The target is a galectin from Percomorphaceae: MGTVKNMFFSVGQTLTVVGVAKPDATNFEVNIGPNEQDIILHFNPRFNAHGDENAVVCNSFEGGSWCEEVRPDGFPFQQGEEFKIAIEFTPAEFIVSLTDGSTFSFPNRTGAETCSVIRFNGEVNIRSVEIK

The starting binder is a nanobody, numbered sequentially along its chain: DVQLQESGGGLVQAGGSLRLSCAASGSISSFFLMGWWRQAPGKEREFVARIFNSGNTRLADSVKGRFTISIDSAENTLALQMNRLKPEDTAVYYCFAFLDRIYWGQGTQVTVSS

The two are predicted to dock like this:
């Protein structure tokens, strides 16, 4: 899946993504950042990738380096199944809501107030992207 | 704003059954999915079951084979059928719905006596 540019995602808004992980997916990513080089939220469900099995891994990518990983409990994704992810952008954190009704927080490490790049990678079909 | 209200909780003996209902203020067909979490005294909330608008379901391992989740479109309600109840199923059961964000009900108490 591709990149959405010139679609501002700002503090106070919620990004909603609906998609389907492919039947043999190993992982997929939702990456949010202020430009094409930096990622302030890397959201990476891993079915079987990078030595992980059924784990959600989150991080940021700043100045050419990955930072400290955050690994929330639970894995509410299934290959071949539709999912919904809601990401609320706040000054202090991203609040992520998932398909089983669970939520977790990822810190807004840079204090960014606006992001212009939303990128999707991995074995996933994205059906809709909405910012409100 | 979406409002959810659970009903059907109560006291039941082990081995018995209960049916929980969750009424929604809007059309259930407009939600992406609905489901149930529960919280036992002194424990963290735990996932119980969820159902997509399409009918696809998932249940926690601890309740598989005993609980069934369903949508009643005619009544505009979510249901949780709980069979072969155990004392460890004692908890407050919360309905949730995912539309633009997660909405929660107030909870209904289920108590299973030995």
């Amino acid at each position: 899946m591709g990149t959405v540019k010139n679609m501002f995602f700002s503090v106070g808004q919620t990004l909603t993504v609906v998609g389907v992980a492919k039947p043999d997916a190993t992982n997929f990513e939702v990456n949010i950042g202020p430009n094409e080089q930096d990622i302030i939220l890397h959201f990476n469900p891993r079915f079987n990738a990078h030595g992980d099995e059924n784990a959600v891994v989150c991080n940021s990518f700043e100045g050419g380096s990955w930072c400290e990983e955050v690994r929330p409990d639970g894995f509410p994704f299934q290959q071949g199944e539709e999912f919904k992810i809601a990401i609320e952008f706040t000054p202090a954190e991203f609040i992520v809501s998932l398909t089983d009704g669970s939520t977790f927080s990822f810190p807004n490490r840079t204090g960014a107030e606006t992001c212009s790049v939303i990128r999707f990678n991995g074995e996933v079909n994205i059906r809709s992207v909405e910012i409100k | 704003d979406v409002q959810l209200q659970e009903s059907g909780g109560g006291l039941v003996q082990a081995g018995g059954s209960l049916r929980l209902s969750c009424a929604a203020s809007g059309s259930i067909s407009s939600f992406f999915l609905m489901g149930w979490w529960r919280q036992a005294p002194g424990k963290e909330r735990e996932f119980v079951a969820r159902i997509f608008n399409s009918g696809n379901t998932r249940l926690a391992d601890s309740v598989k084979g005993r609980f069934t989740i369903s949508i009643d479109s005619a009544e505009n309600t979510l249901a949780l059928q709980m069979n072969r109840l155990k004392p460890e199923d004692t908890a407050v059961y919360y309905c949730f719905a995912f539309l633009d964000r997660i909405y929660w009900g107030q909870g209904t108490q289920v108590t299973v006596s030995s």

All structures and binding outcomes here are computed predictions, and none has been measured.

The first step applies L33->F/N56->G/F98->L to the binder. L33 in CDR1 rests on target T99, N56 in CDR2 grazes target E81, and F98 in CDR3 covers target K84, A86, S97, L98 and T99. Computed binding goes down sharply, and the starting design remains the incumbent. The variant cannot be placed reliably on the target. Losing the broad ring at position 98 may contribute, but the edits cannot be separated.

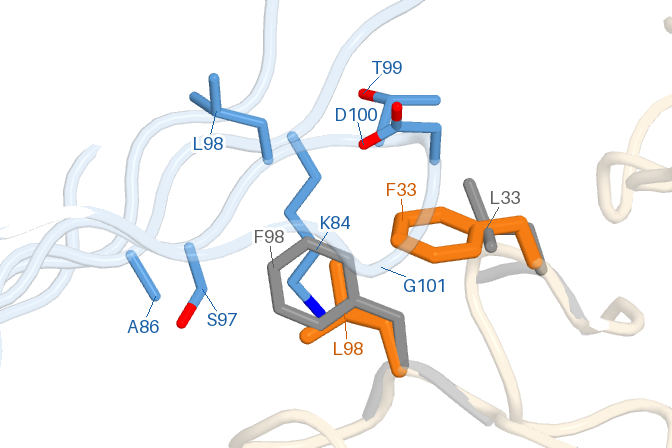
F98->L and L33->F overlaid on the earlier pose, with old side chains gray, new ones orange and target residues, including K84 and T99, blue. Each close-up shows one of several predicted models, with close polar atoms joined by dashes; the text follows the consensus of the predictions, so the two can differ.

Next, F32->Y adds a hydroxyl to a CDR1 ring that lies against target E82, F83 and K84. The variant is predicted to bind far worse. It has no dependable pose, so contacts cannot explain why so small a change costs so much here.

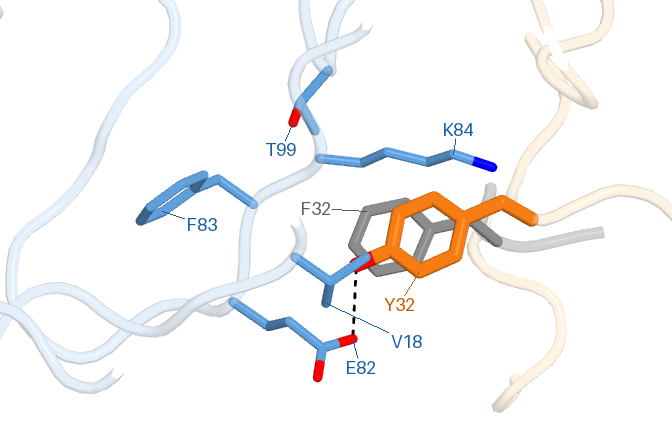
F32->Y beside target E82, F83 and K84.

L33->H puts a polar ring in place of the binder leucine that touches target T99. The predicted effect is strongly negative, and the binding geometry becomes uncertain. Histidine may fit this spot poorly in shape or polarity.

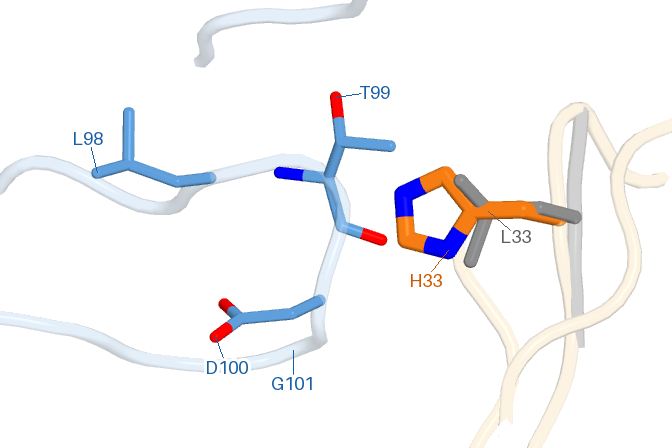
L33->H overlaid on the earlier pose near target T99 and D100.

The step F32->Y/L33->Y/N56->T alters the ring on target E82 to K84, the leucine on target T99 and the asparagine skimming target E81. It comes out far behind in the prediction, with no credible placement. Tyrosine may be too bulky at position 33, though F32->Y alone already causes a large loss in this background.

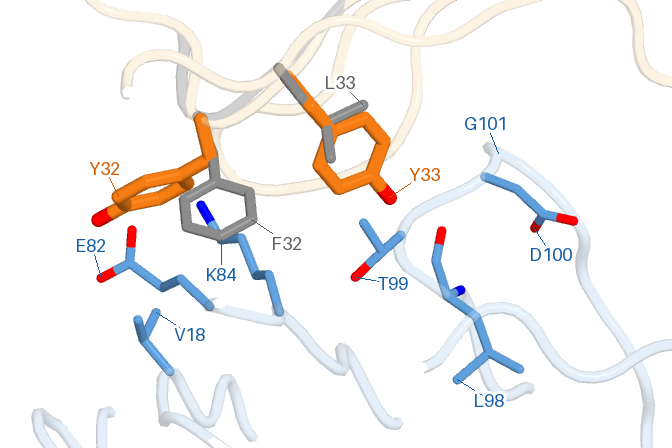
F32->Y and L33->Y overlaid on the earlier pose near target E82, K84 and T99.

F32->H/L33->F/R50->K changes the same two CDR1 residues along with the CDR2 arginine that forms a salt bridge to target E81. Predicted binding is much weaker, and no clear pose emerges. Lysine keeps the charge but has less reach, which could matter, as could either new ring.

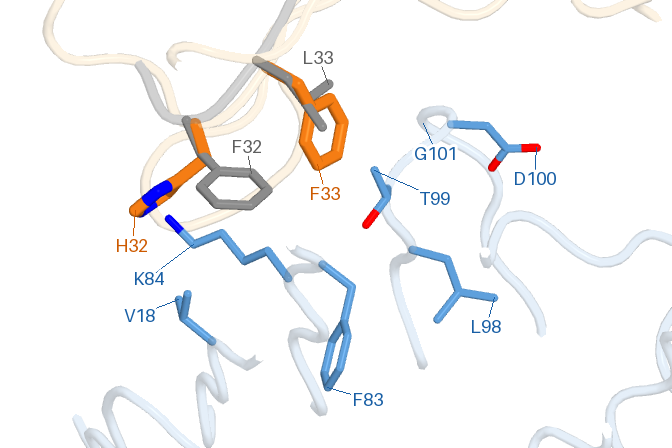
F32->H and L33->F overlaid on the earlier pose near target F83, K84 and T99.

In F31->I/F32->Y/R58->K, the CDR1 residue F31 has no lasting target contact, F32 lies on target E82 to K84, and R58 in CDR2 brushes target F75, P76 and F77. Computed binding goes up greatly, and this design becomes the incumbent. Y32 hydrogen-bonds to target E82 and packs against it and K84, while K58 lightly touches target Q78 and E81, and I31 stays off the target. Binder F52 now meets target E82, and binder F98 gains a backbone hydrogen bond to target K84. Since the tyrosine alone is unfavorable, it seems to need I31, K58 or both.

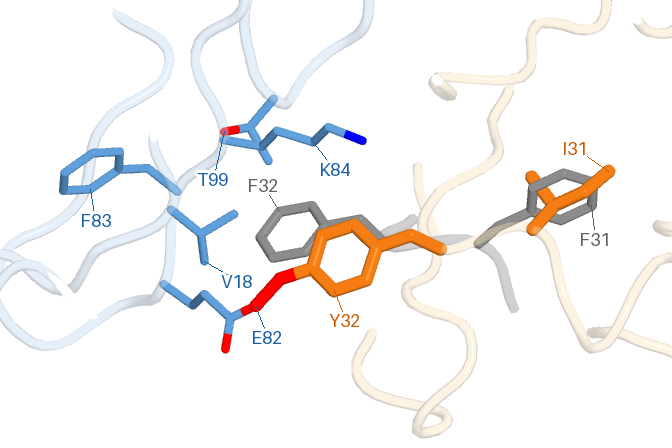
F32->Y and F31->I with target E82, F83 and K84.

I31->L exchanges isomers at a binder position without steady target contact. The variant is predicted to bind much worse. L31 does not engage the target either, but the backbone bond from binder F98 to target K84 disappears. Position 31 probably acts indirectly, perhaps by shaping the binding loops.

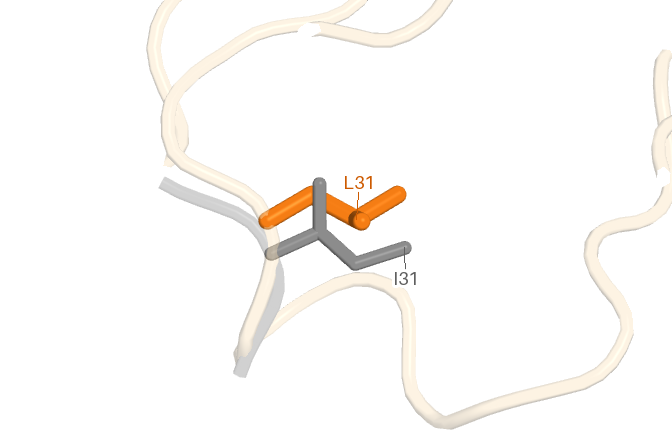
I31->L, with no target residue near enough to draw.

F52->L/F96->H/L99->G involves the CDR2 ring on target E82 and T99, the CDR3 ring on target D100 and G101, and the CDR3 leucine whose backbone bonds to target K84. The predicted effect is heavily negative, leaving no trustworthy pose. Reduced nonpolar surface and a loop loosened by glycine are both plausible causes.

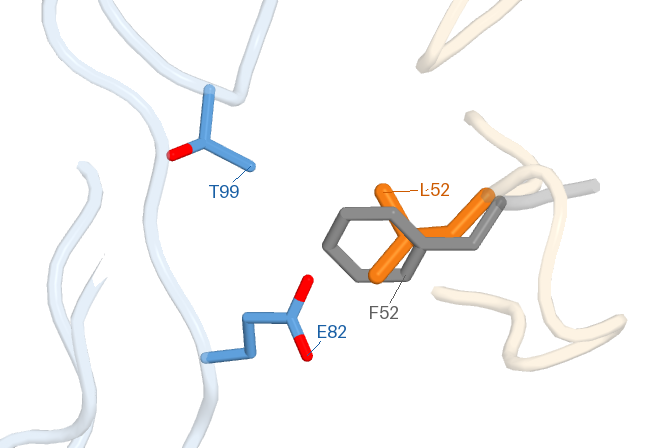
F52->L overlaid on the earlier pose near target E82 and T99.

L99->V shortens that same binder leucine, which holds target K84 through its backbone. Predicted binding is essentially unchanged, and the incumbent keeps leucine. Valine preserves the bond, as might be expected of a main-chain contact. Binder F98 loses its own backbone bond to K84, so that loss alone is unlikely to explain the cost of I31->L.

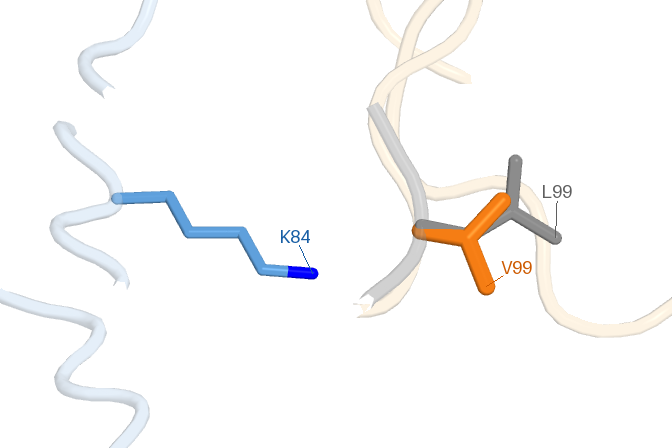
L99->V beside target K84.

F96->H/L99->I/I102->V lies wholly within CDR3, where F96 contacts target D100 and G101, L99 bonds to target K84, and I102 sits on target S97 and G101. Computed binding drops steeply, and the placement becomes unreliable. Given that valine is tolerated at 99, the polar ring at 96 or the smaller side chain at 102 seems the likelier cause, though neither is tested alone.

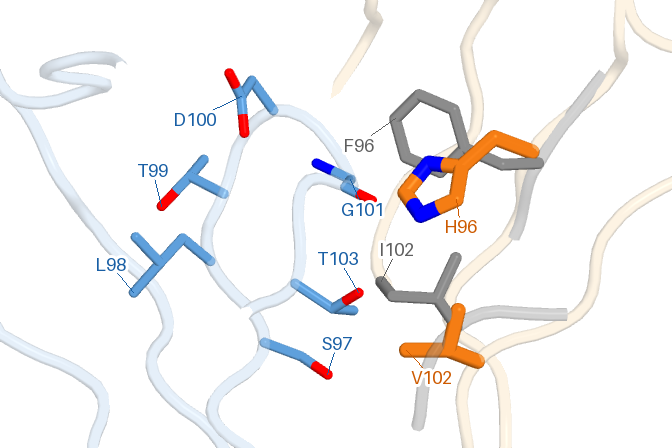
F96->H and I102->V overlaid on the earlier pose near target S97, D100 and G101.

Y32->D puts a short acid in place of the binder tyrosine that hydrogen-bonds to target E82 and leans on E82 and K84. It comes out ahead in the prediction and becomes the incumbent. D32 forms a salt bridge with target K84, and binder R50, F52 and F98 gain contact with target T99, F83 and I85, respectively. Charge pairing and closer packing nearby appear to outweigh the lost ring.

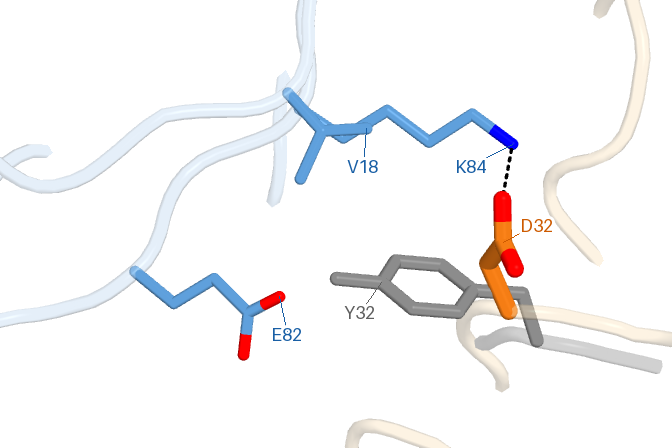
Y32->D with target V18, E82 and K84.

With D32 in place, L33->S trades the leucine on target T99 for a small polar residue. Predicted binding is far weaker, and the variant finds no convincing pose. Serine may leave too little packing around T99 in this setting.

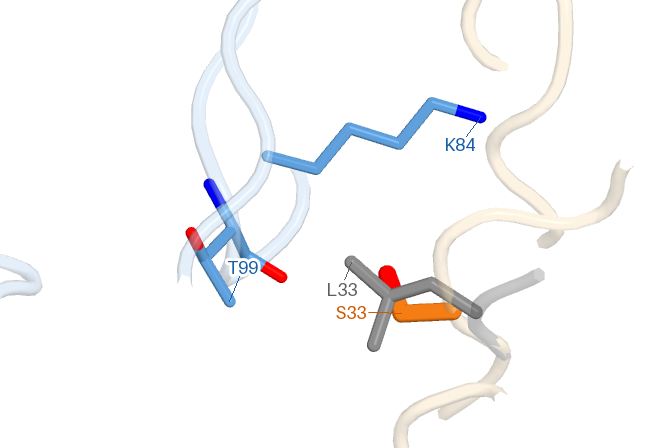
L33->S overlaid on the earlier pose near target K84 and T99.

F52->L alone removes the binder ring that now spans target E82, F83 and T99. The variant falls far behind in the prediction. Leucine only skims E82 and T99, binder K58 loses a hydrogen bond to target Q78, and binder F98 parts from target I85. The ring apparently helps seat this incumbent.

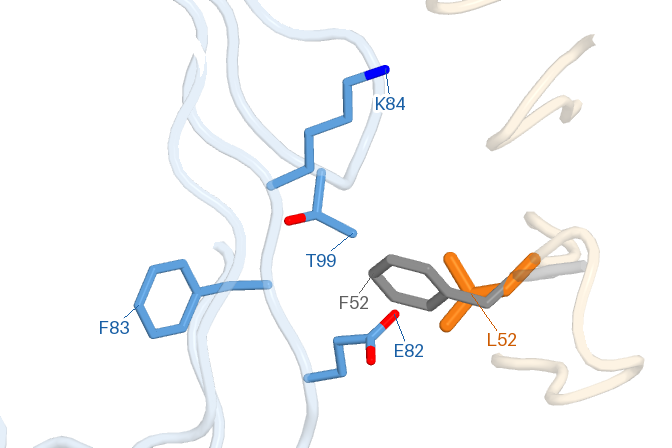
F52->L with target E82, F83 and T99.

L33->E/F52->R/L99->D brings charge to the leucine on target T99, the ring on target E82, F83 and T99, and the leucine bonded to target K84. Computed binding goes down by a wide margin, with no reliable pose to inspect. Burying charges where nonpolar side chains sat may be costly.

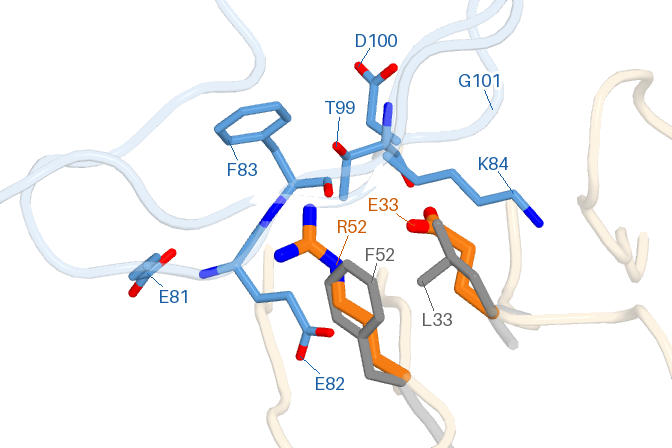
F52->R and L33->E overlaid on the earlier pose near target E81, E82, T99 and D100.

D32->Y/L33->S/F52->L replaces the acid paired with target K84, the leucine on target T99 and the ring over target E82, F83 and T99. The combination is predicted to bind better and becomes the incumbent. Y32 hydrogen-bonds to target E82 and packs across E82, F83, K84 and now T99. S33 hydrogen-bonds to the backbone of T99, while L52 makes only glancing contact. Binder W37 gains contact with target G101, and binder R50 shifts from target T99 to D100, although the bonds from binder K58 to target Q78 and binder F98 to target K84 are lost.

Taken singly, each of these edits is unfavorable in the D32 design, D32->Y being the reversal of an earlier gain. A likely reading is that smaller residues at 33 and 52 let the tyrosine reach T99, where it supplies the packing they give up.

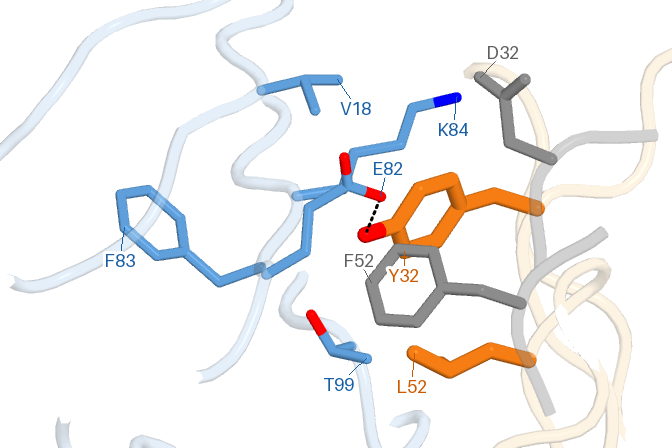
D32->Y and F52->L with target E82, F83, K84 and T99.

This design is the best overall, with a confidently modelled interface and far stronger predicted binding than the start. It carries F31->I/F32->Y/L33->S/F52->L/R58->K: DVQLQESGGGLVQAGGSLRLSCAASGSISSIYSMGWWRQAPGKEREFVARILNSGNTKLADSVKGRFTISIDSAENTLALQMNRLKPEDTAVYYCFAFLDRIYWGQGTQVTVSS

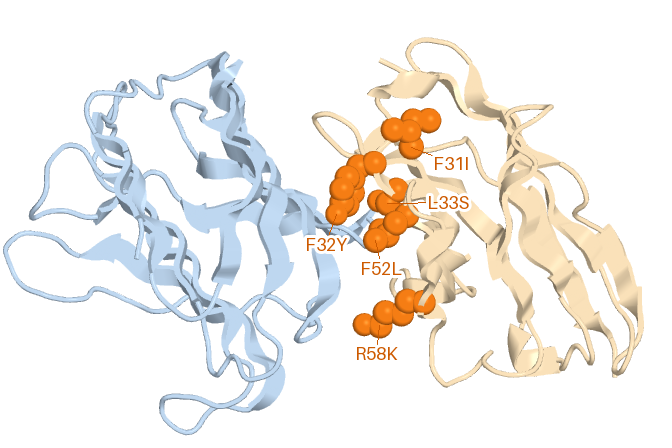
The whole final complex, with the target pale blue, the binder pale orange and side chains that differ from the start as orange spheres.

The predictions favor a binder that covers two stretches of this target, E81 to A86 and S97 to S102, with aromatic and aliphatic side chains supported by well-placed polar groups. Binder F98 spans both stretches, F96 and I102 lie around target G101, and framework W37 and F47 meet target D100, the tryptophan bonding to its backbone. Binder R50 supplies a positive charge for target E81. The case for these residues rests on their contacts, since none is edited alone. Binder position 99 holds target K84 through its backbone and accepts leucine or valine.

Binder positions 32, 33 and 52 are best chosen together. The predictions prefer tyrosine, serine and leucine there, followed by aspartate, leucine and phenylalanine, and they favor isoleucine over leucine at the non-contacting position 31. They disfavor histidine at 33 and shrinking either 33 or 52 alone beside D32. With less certainty, because the edits come in groups, they also argue against other rings at 33, histidine at 96, leucine at 98 and charges at 33, 52 and 99.